User: The target is an acyl carrier protein from Micromonosporaceae: MTADAIPPTEDIQQWLTERVAHYLDRAIADIEPDVPLAEYGVDSVYVASVFGEAEERYGVRLEPATAWDHPTVEALSKHLHSLLVLPAAPAEVPVGRAPE

The starting antibody Fv is: VH: EVQLLESGGGLVQPGGSLRLSCAASGFTFSSYAMAWVRQAPGKGLEWVSLLVGSGGYAYYADSVKGRFTISRDNSKNTLFLQMNRLRVEDTAVYFCVRLGPHGSSQDELWGRGTLVTVSS VL: DIQMTQSPSTLSASVGDRVTMTCRASQTISKLLAWYQQKPGKAPKLLIYQASTLQSGIPSRFSGSGSGTEFTLTISSLQPDDVATYYCQQRLLLFTFGLGTKVEIK

Modelled complex:
Amino acid sequence: MTADAIPPTEDIQQWLTERVAHYLDRAIADIEPDVPLAEYGVDSVYVASVFGEAEERYGVRLEPATAWDHPTVEALSKHLHSLLVLPAAPAEVPVGRAPE
Amino acid sequence: EVQLLESGGGLVQPGGSLRLSCAASGFTFSSYAMAWVRQAPGKGLEWVSLLVGSGGYAYYADSVKGRFTISRDNSKNTLFLQMNRLRVEDTAVYFCVRLGPHGSSQDELWGRGTLVTVSS
Amino acid sequence: DIQMTQSPSTLSASVGDRVTMTCRASQTISKLLAWYQQKPGKAPKLLIYQASTLQSGIPSRFSGSGSGTEFTLTISSLQPDDVATYYCQQRLLLFTFGLGTKVEIK
Repeated sequence: MTADAIPPTEDIQQWLTERVAHYLDRAIADIEPDVPLAEYGVDSVYVASVFGEAEERYGVRLEPATAWDHPTVEALSKHLHSLLVLPAAPAEVPVGRAPE
Repeated sequence: EVQLLESGGGLVQPGGSLRLSCAASGFTFSSYAMAWVRQAPGKGLEWVSLLVGSGGYAYYADSVKGRFTISRDNSKNTLFLQMNRLRVEDTAVYFCVRLGPHGSSQDELWGRGTLVTVSS
Repeated sequence: DIQMTQSPSTLSASVGDRVTMTCRASQTISKLLAWYQQKPGKAPKLLIYQASTLQSGIPSRFSGSGSGTEFTLTISSLQPDDVATYYCQQRLLLFTFGLGTKVEIK
């Protein structure tokens, strides 16, 4: 896992806002960084999709409970940034990726 | 026509294995998260597994972790459930479910189900 | 794990009655609750999502309410076609279904 440049929290927040807006089919401006995602109707399906993209983009594995512990775009962005700056960034192998 | 068609159910002994398939048609399969939900005869609904559109991120109910593997082949529009070390309590109708990453529940679609019977 | 408790387990009412059933979550799930209708031998049909939003094509006699831990499905005037089992489902932490409420006509 290589992270030659760690993006600032602001860049992660912009990316997360865009992905949440995409999955909700809403304008980016409609997503407030400090509003709990559950208030927008973001459920486990949306969370799984966003977390899968975050793993691809940033190389971190996120558990479903993470969205509950960090329920806003702002909180998730800070948490994701904190995972990137830690030494040893363990990522579990995604279950269900199988060659056929 | 938008369809989900499950297959691969049948009778199997405890400890055996079975692989379910769900053939999808009429929509862009790779854009959708998919799930398996089961229902034991005369009982309620139990979610089994969830897989994102890319196939890279899966979740499992505790009751099946380590025994079941969800996967998909987006080039063939097919979802799979590999079931190993089957137990009598895995006996159920297994439904393939399309869940959307979008907020519209109009995208949710259920197959008709396939029966798995685990019995000696 | 989030437990979902439905009550009553069986509900008998006359055609035209207003019927109400409840679903309680073991912890707050905000509004991330769905209601399903299932008839014997059929796949479940989504009625309500996000606690109160009616799915397209579902009759307006169905409505949902609640947030947090307590949720209600109401049928304003029971029809024969509404004889079914109704399940709630939380969607905050993966999924959990309730055990169902079976609705019968007297």

Where do they meet?

Expert: The light chain's CDR-L3 sits against target D43, S44 and V45 and reaches P64 and W68. CDR-H3 meets V45 and Y46, while CDR-H2 covers the helix around A48 and G52. All structures and binding outcomes here are computed, not measured. H: and L: mark the antibody's heavy and light chains, each numbered sequentially, and unprefixed residues belong to the target.

User: How does H:L51F alter recognition of the target?

Expert: Predicted recognition is unchanged. Neither side chain at this CDR-H2 position makes steady target contact. H:Y57 loses its hold on F51 and L62, and L:L93 leaves P64, at no evident cost. The starting design remains the current lead.

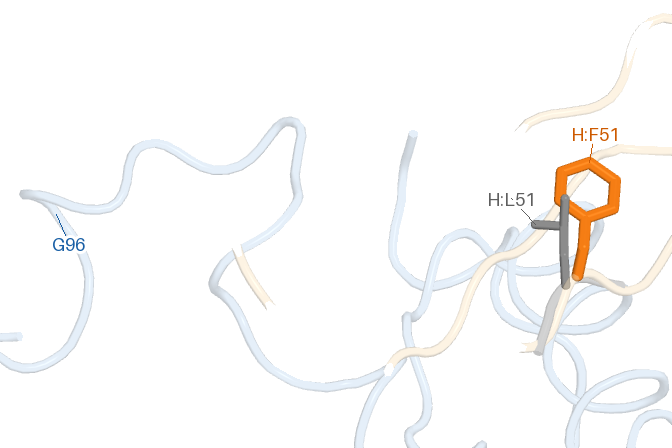
H:L51F near target G96, with the old side chain gray, the new one orange and target residues blue. These views use one predicted model apiece and draw its polar contacts as dashes; the text counts only contacts that most of the models share.

User: Is the antibody a worse binder after L:R91I?

Expert: Yes, it is predicted to bind far worse. In CDR-L3, L:R91 forms a salt bridge with D43. Isoleucine still touches D43 and keeps the backbone hydrogen bonds to S44, so losing the charge pair is the likely cause.

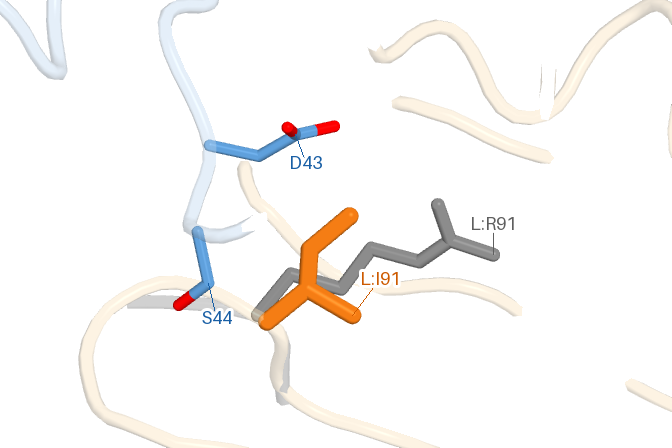
L:R91I with target D43 and S44.

User: Is it correct that L:L93H outperforms the current lead?

Expert: Correct, in the predictions, and it becomes the current lead. This CDR-L3 residue trades contact with P64 and A65 for W68, which L:Q27 and L:L92 stop packing against. The histidine ring may be a better partner for tryptophan's flat face.

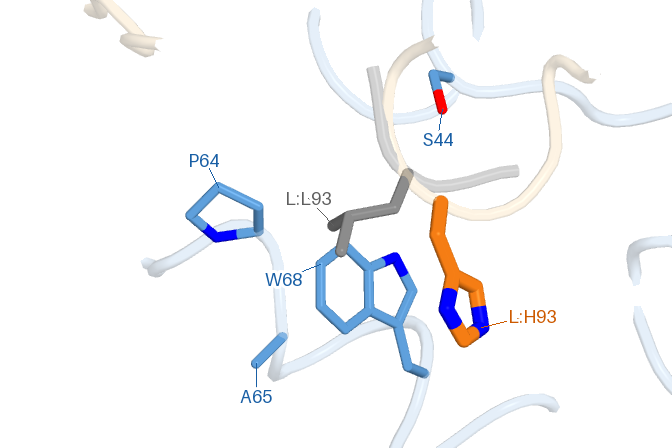
L:L93H with target S44, P64, A65 and W68.

User: True or false: L:H93A changes binding very little.

Expert: False; predicted binding deteriorates. Alanine still touches W68, but the pose shifts, H:G103 loses its hydrogen bond to Y46, and L:F95 leaves S44. A methyl group seems a poor substitute for the ring, so histidine stays.

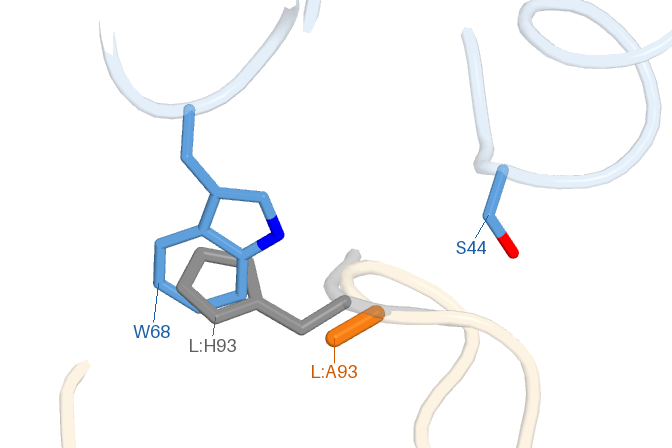
L:H93A with target S44 and W68.

User: What happens if we go with H:P101I?

Expert: Predicted binding is roughly unchanged, and proline stays. Either residue at this CDR-H3 position only grazes Y23. A backbone hydrogen bond appears between H:G103 and Y23, without apparent benefit.

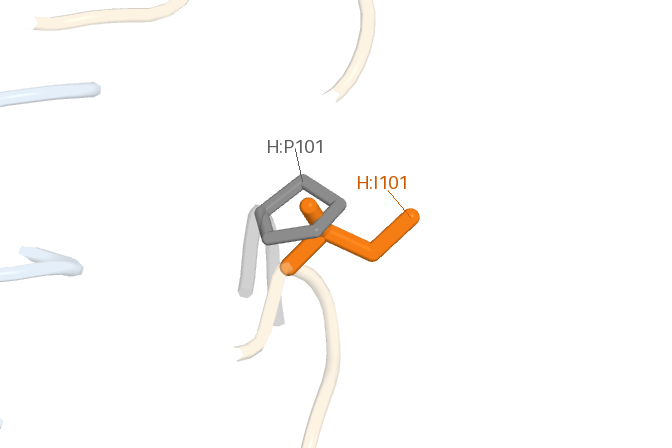
H:P101I, with no target residue close enough to be drawn.

User: Does L:F95L improve or worsen binding?

Expert: It worsens predicted binding. The CDR-L3 phenylalanine rests against S44 and V45, which the smaller leucine hardly reaches, and L:L92 loses its hydrogen bond to S44. H:L50 picks up V45 and L:L92 picks up W68, but these apparently cannot replace the ring's fit.

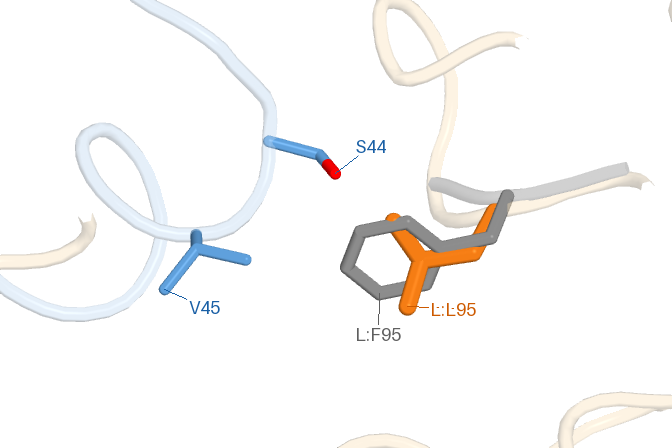
L:F95L with target S44 and V45.

User: How does H:G103V alter recognition?

Expert: Predicted recognition improves, making this mutant the current lead. The CDR-H3 glycine offers just a backbone hydrogen bond to Y46. Valine nestles against L24, G41, V42 and Y46, and its backbone bonds with that of Y23. The backbones of H:G100 and H:H102 now bond to Y46, and H:H102 touches D25. The branched side chain probably fills a hydrophobic patch that glycine leaves open.

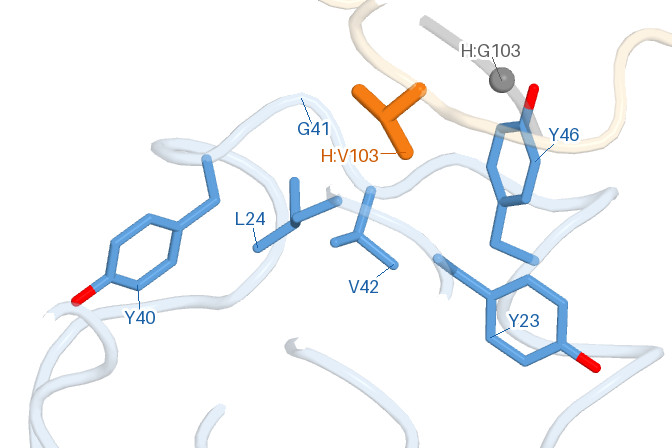
H:G103V with target Y23, L24, Y40, G41, V42 and Y46.

User: Does L:F95Y make a worse binder than the current lead?

Expert: Yes, the prediction is worse. Tyrosine keeps V45 but loses S44, and L:L92 gives up its hydrogen bonds to S44 and W68. With both leucine and tyrosine falling short, this spot seems to need a close fit that leaves the neighbouring backbone undisturbed.

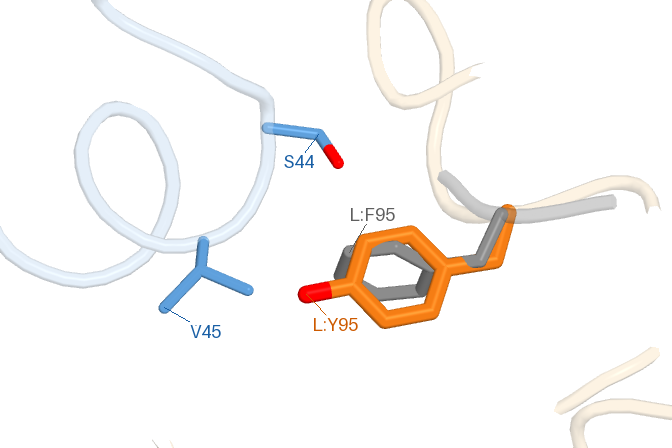
L:F95Y with target S44 and V45.

User: Is it correct that H:G55Y outperforms the current lead?

Expert: Incorrect; predicted performance is on par. The CDR-H2 glycine brushes A98, and tyrosine merely brushes E56, so the ring finds little to grip. H:Y57 loses its F51 and L62 contacts, again harmlessly.

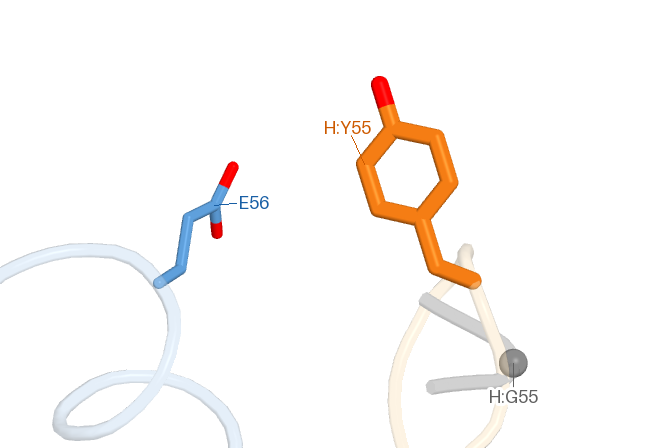
H:G55Y with target E56.

User: True or false: L:L94K changes binding very little.

Expert: True, as modelled. The CDR-L3 leucine hydrogen-bonds to S44 through its backbone, whereas lysine only skims S44 and finds no acidic partner. Other shifts may cancel out: H:Y57 swaps R61 for P64, for example, and H:L50 gains V45 while H:Y59 loses A48.

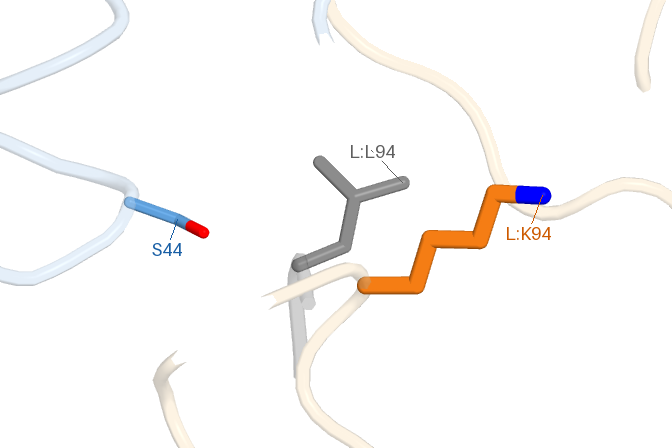
L:L94K with target S44.

User: What happens with H:A58D?

Expert: Very little, according to the prediction. The CDR-H2 alanine touches G96 in the target's C-terminal tail, while aspartate makes no steady contact, even with R97 nearby. The G96 contact appears dispensable.

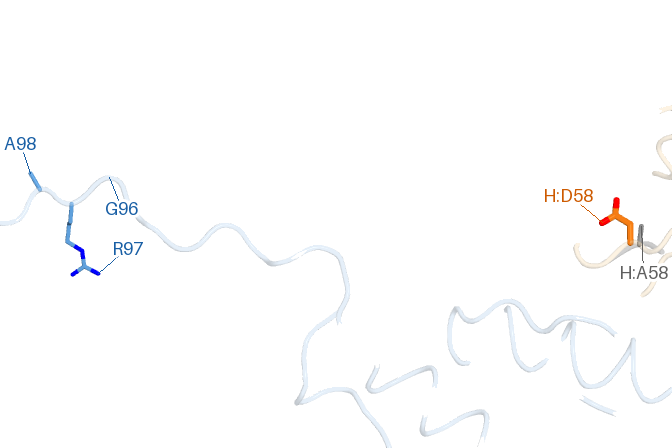
H:A58D with target G96, R97 and A98.

User: Can you tell me whether L:R91Y improves or worsens binding?

Expert: It greatly worsens predicted binding. Tyrosine lies against D43 and preserves the backbone bonds to S44, but the salt bridge is gone. So are the contacts of H:V103 with V42, H:Q106 with Y46 and L:K31 with E39. Bulk seems unable to stand in for charge.

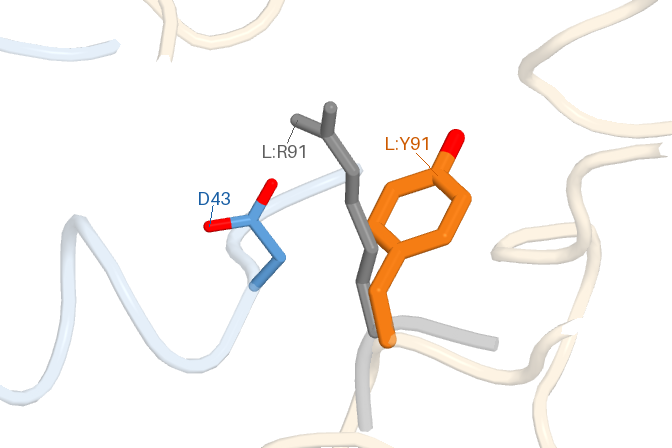
L:R91Y with target D43.

User: How does L:L92R alter recognition?

Expert: Predicted recognition is unchanged. Arginine keeps this CDR-L3 position's backbone hydrogen bonds to S44 and W68 and adds packing against W68, while H:Y57 loses F51. The backbone probably matters more here than the side chain.

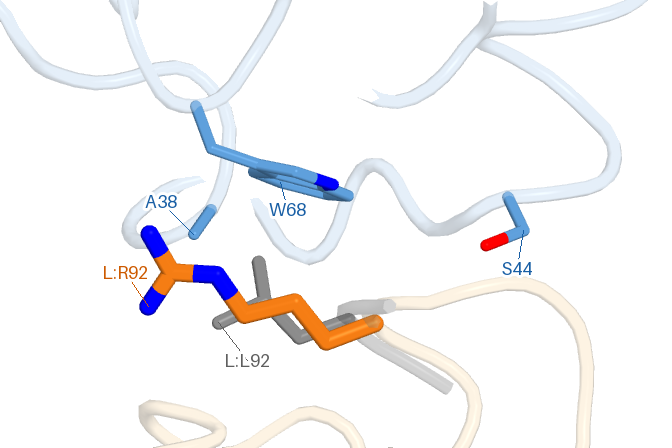
L:L92R with target A38, S44 and W68.

User: Is the antibody a worse binder after H:V52I?

Expert: No, it is expected to bind about the same. The CDR-H2 valine sits on A48 and S49, and isoleucine's extra carbon also reaches G52. That addition seems too small to matter, so valine stays.

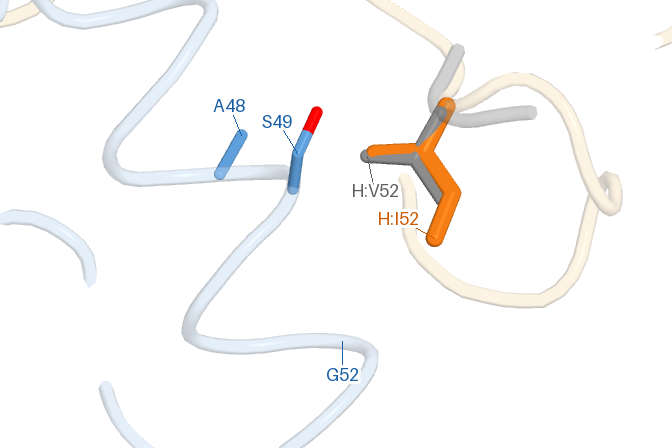
H:V52I with target A48, S49 and G52.

User: Is it correct that L:R91H outperforms the current lead?

Expert: Incorrect; it underperforms by a wide margin in the predictions. Histidine hydrogen-bonds to D43 and keeps the S44 bonds, but it is shorter than arginine and usually uncharged. H:H102 also loses D25, H:Q106 loses Y46 and L:K31 loses E39. Isoleucine, tyrosine and histidine all lack the salt bridge, which points to it as the key interaction.

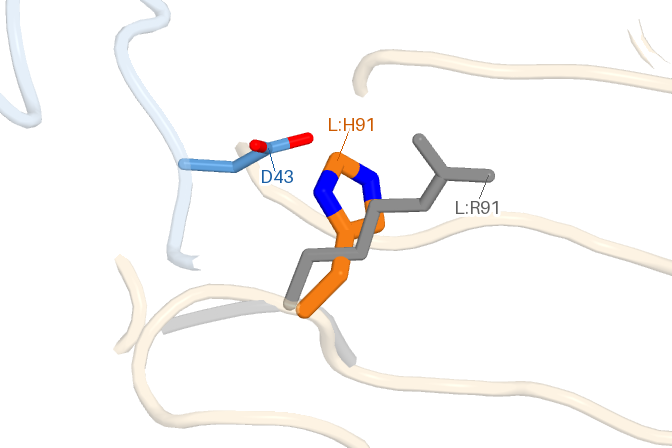
L:R91H with target D43.

User: True or false: H:Y59R changes binding very little.

Expert: False; predicted binding improves, and this becomes the current lead. The CDR-H2 tyrosine lies against A48 and P64. Arginine gives up A48, keeps P64, and adds a salt bridge with E63 and a hydrogen bond to the L62 backbone. Its long, positive side chain plausibly suits this acidic loop. H:L51, H:T69 and H:S71 also pick up the tail at V95 to R97, while H:Y57 leaves R61.

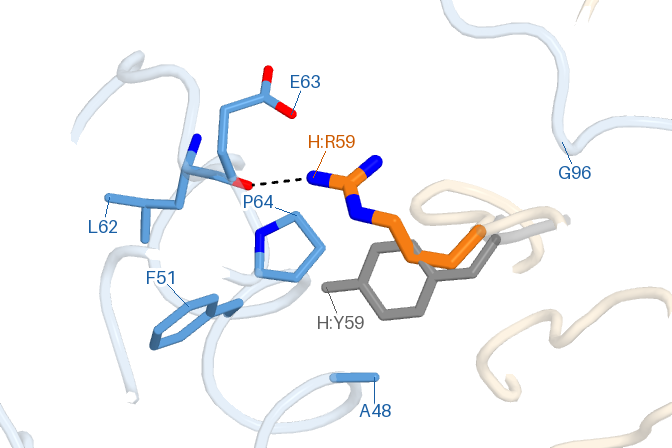
H:Y59R with target A48, F51, L62, E63, P64 and G96.

User: What happens if we add H:V52I to this lead?

Expert: Predicted binding is roughly unchanged, so valine is kept. Here it touches only A48, and isoleucine adds S49 and G52. The newly gained tail contacts disappear without a net penalty, suggesting that they contribute little.

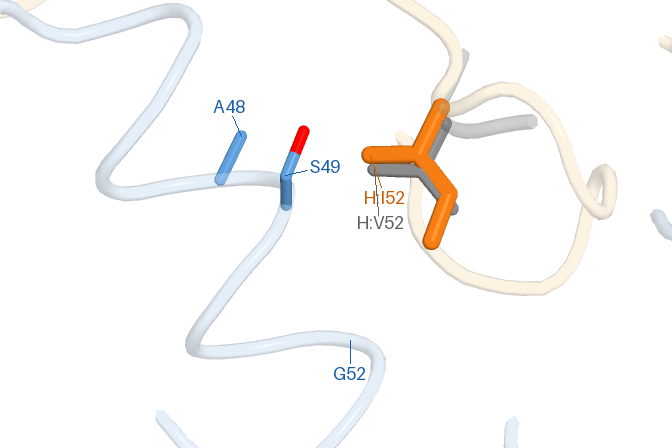
H:V52I with target A48, S49 and G52.

User: Which design is best overall?

Expert: L:L93H + H:G103V + H:Y59R is predicted to bind far better than the start, with a confidently modelled interface. Its sequence is: VH: EVQLLESGGGLVQPGGSLRLSCAASGFTFSSYAMAWVRQAPGKGLEWVSLLVGSGGYARYADSVKGRFTISRDNSKNTLFLQMNRLRVEDTAVYFCVRLGPHVSSQDELWGRGTLVTVSS VL: DIQMTQSPSTLSASVGDRVTMTCRASQTISKLLAWYQQKPGKAPKLLIYQASTLQSGIPSRFSGSGSGTEFTLTISSLQPDDVATYYCQQRLHLFTFGLGTKVEIK

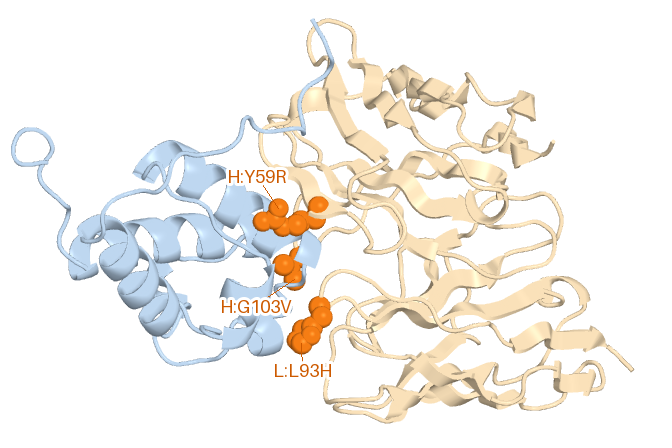
The whole final complex, with the target pale blue, the binder pale orange and side chains that differ from the start as orange spheres.

User: What does this target want from a binder?

Expert: The predictions favor arginines facing its acidic residues: L:R91 at D43 above all, and H:R59 at E63. They also favor a compact hydrophobic side chain, H:V103, against L24, V42 and Y46, a histidine ring at L:93 against W68, and phenylalanine at L:95 over S44 and V45. Backbone hydrogen bonds from CDR-L3 to S44 and from CDR-H3 to Y46 accompany these contacts.

They argue against removing the charge at L:91, shrinking L:93 to alanine, or putting leucine or tyrosine at L:95. The mutations tried at H:51, H:52, H:55, H:58, H:101, L:92 and L:94 make little predicted difference, and contact with the target's tail looks like a poor thing to rely on.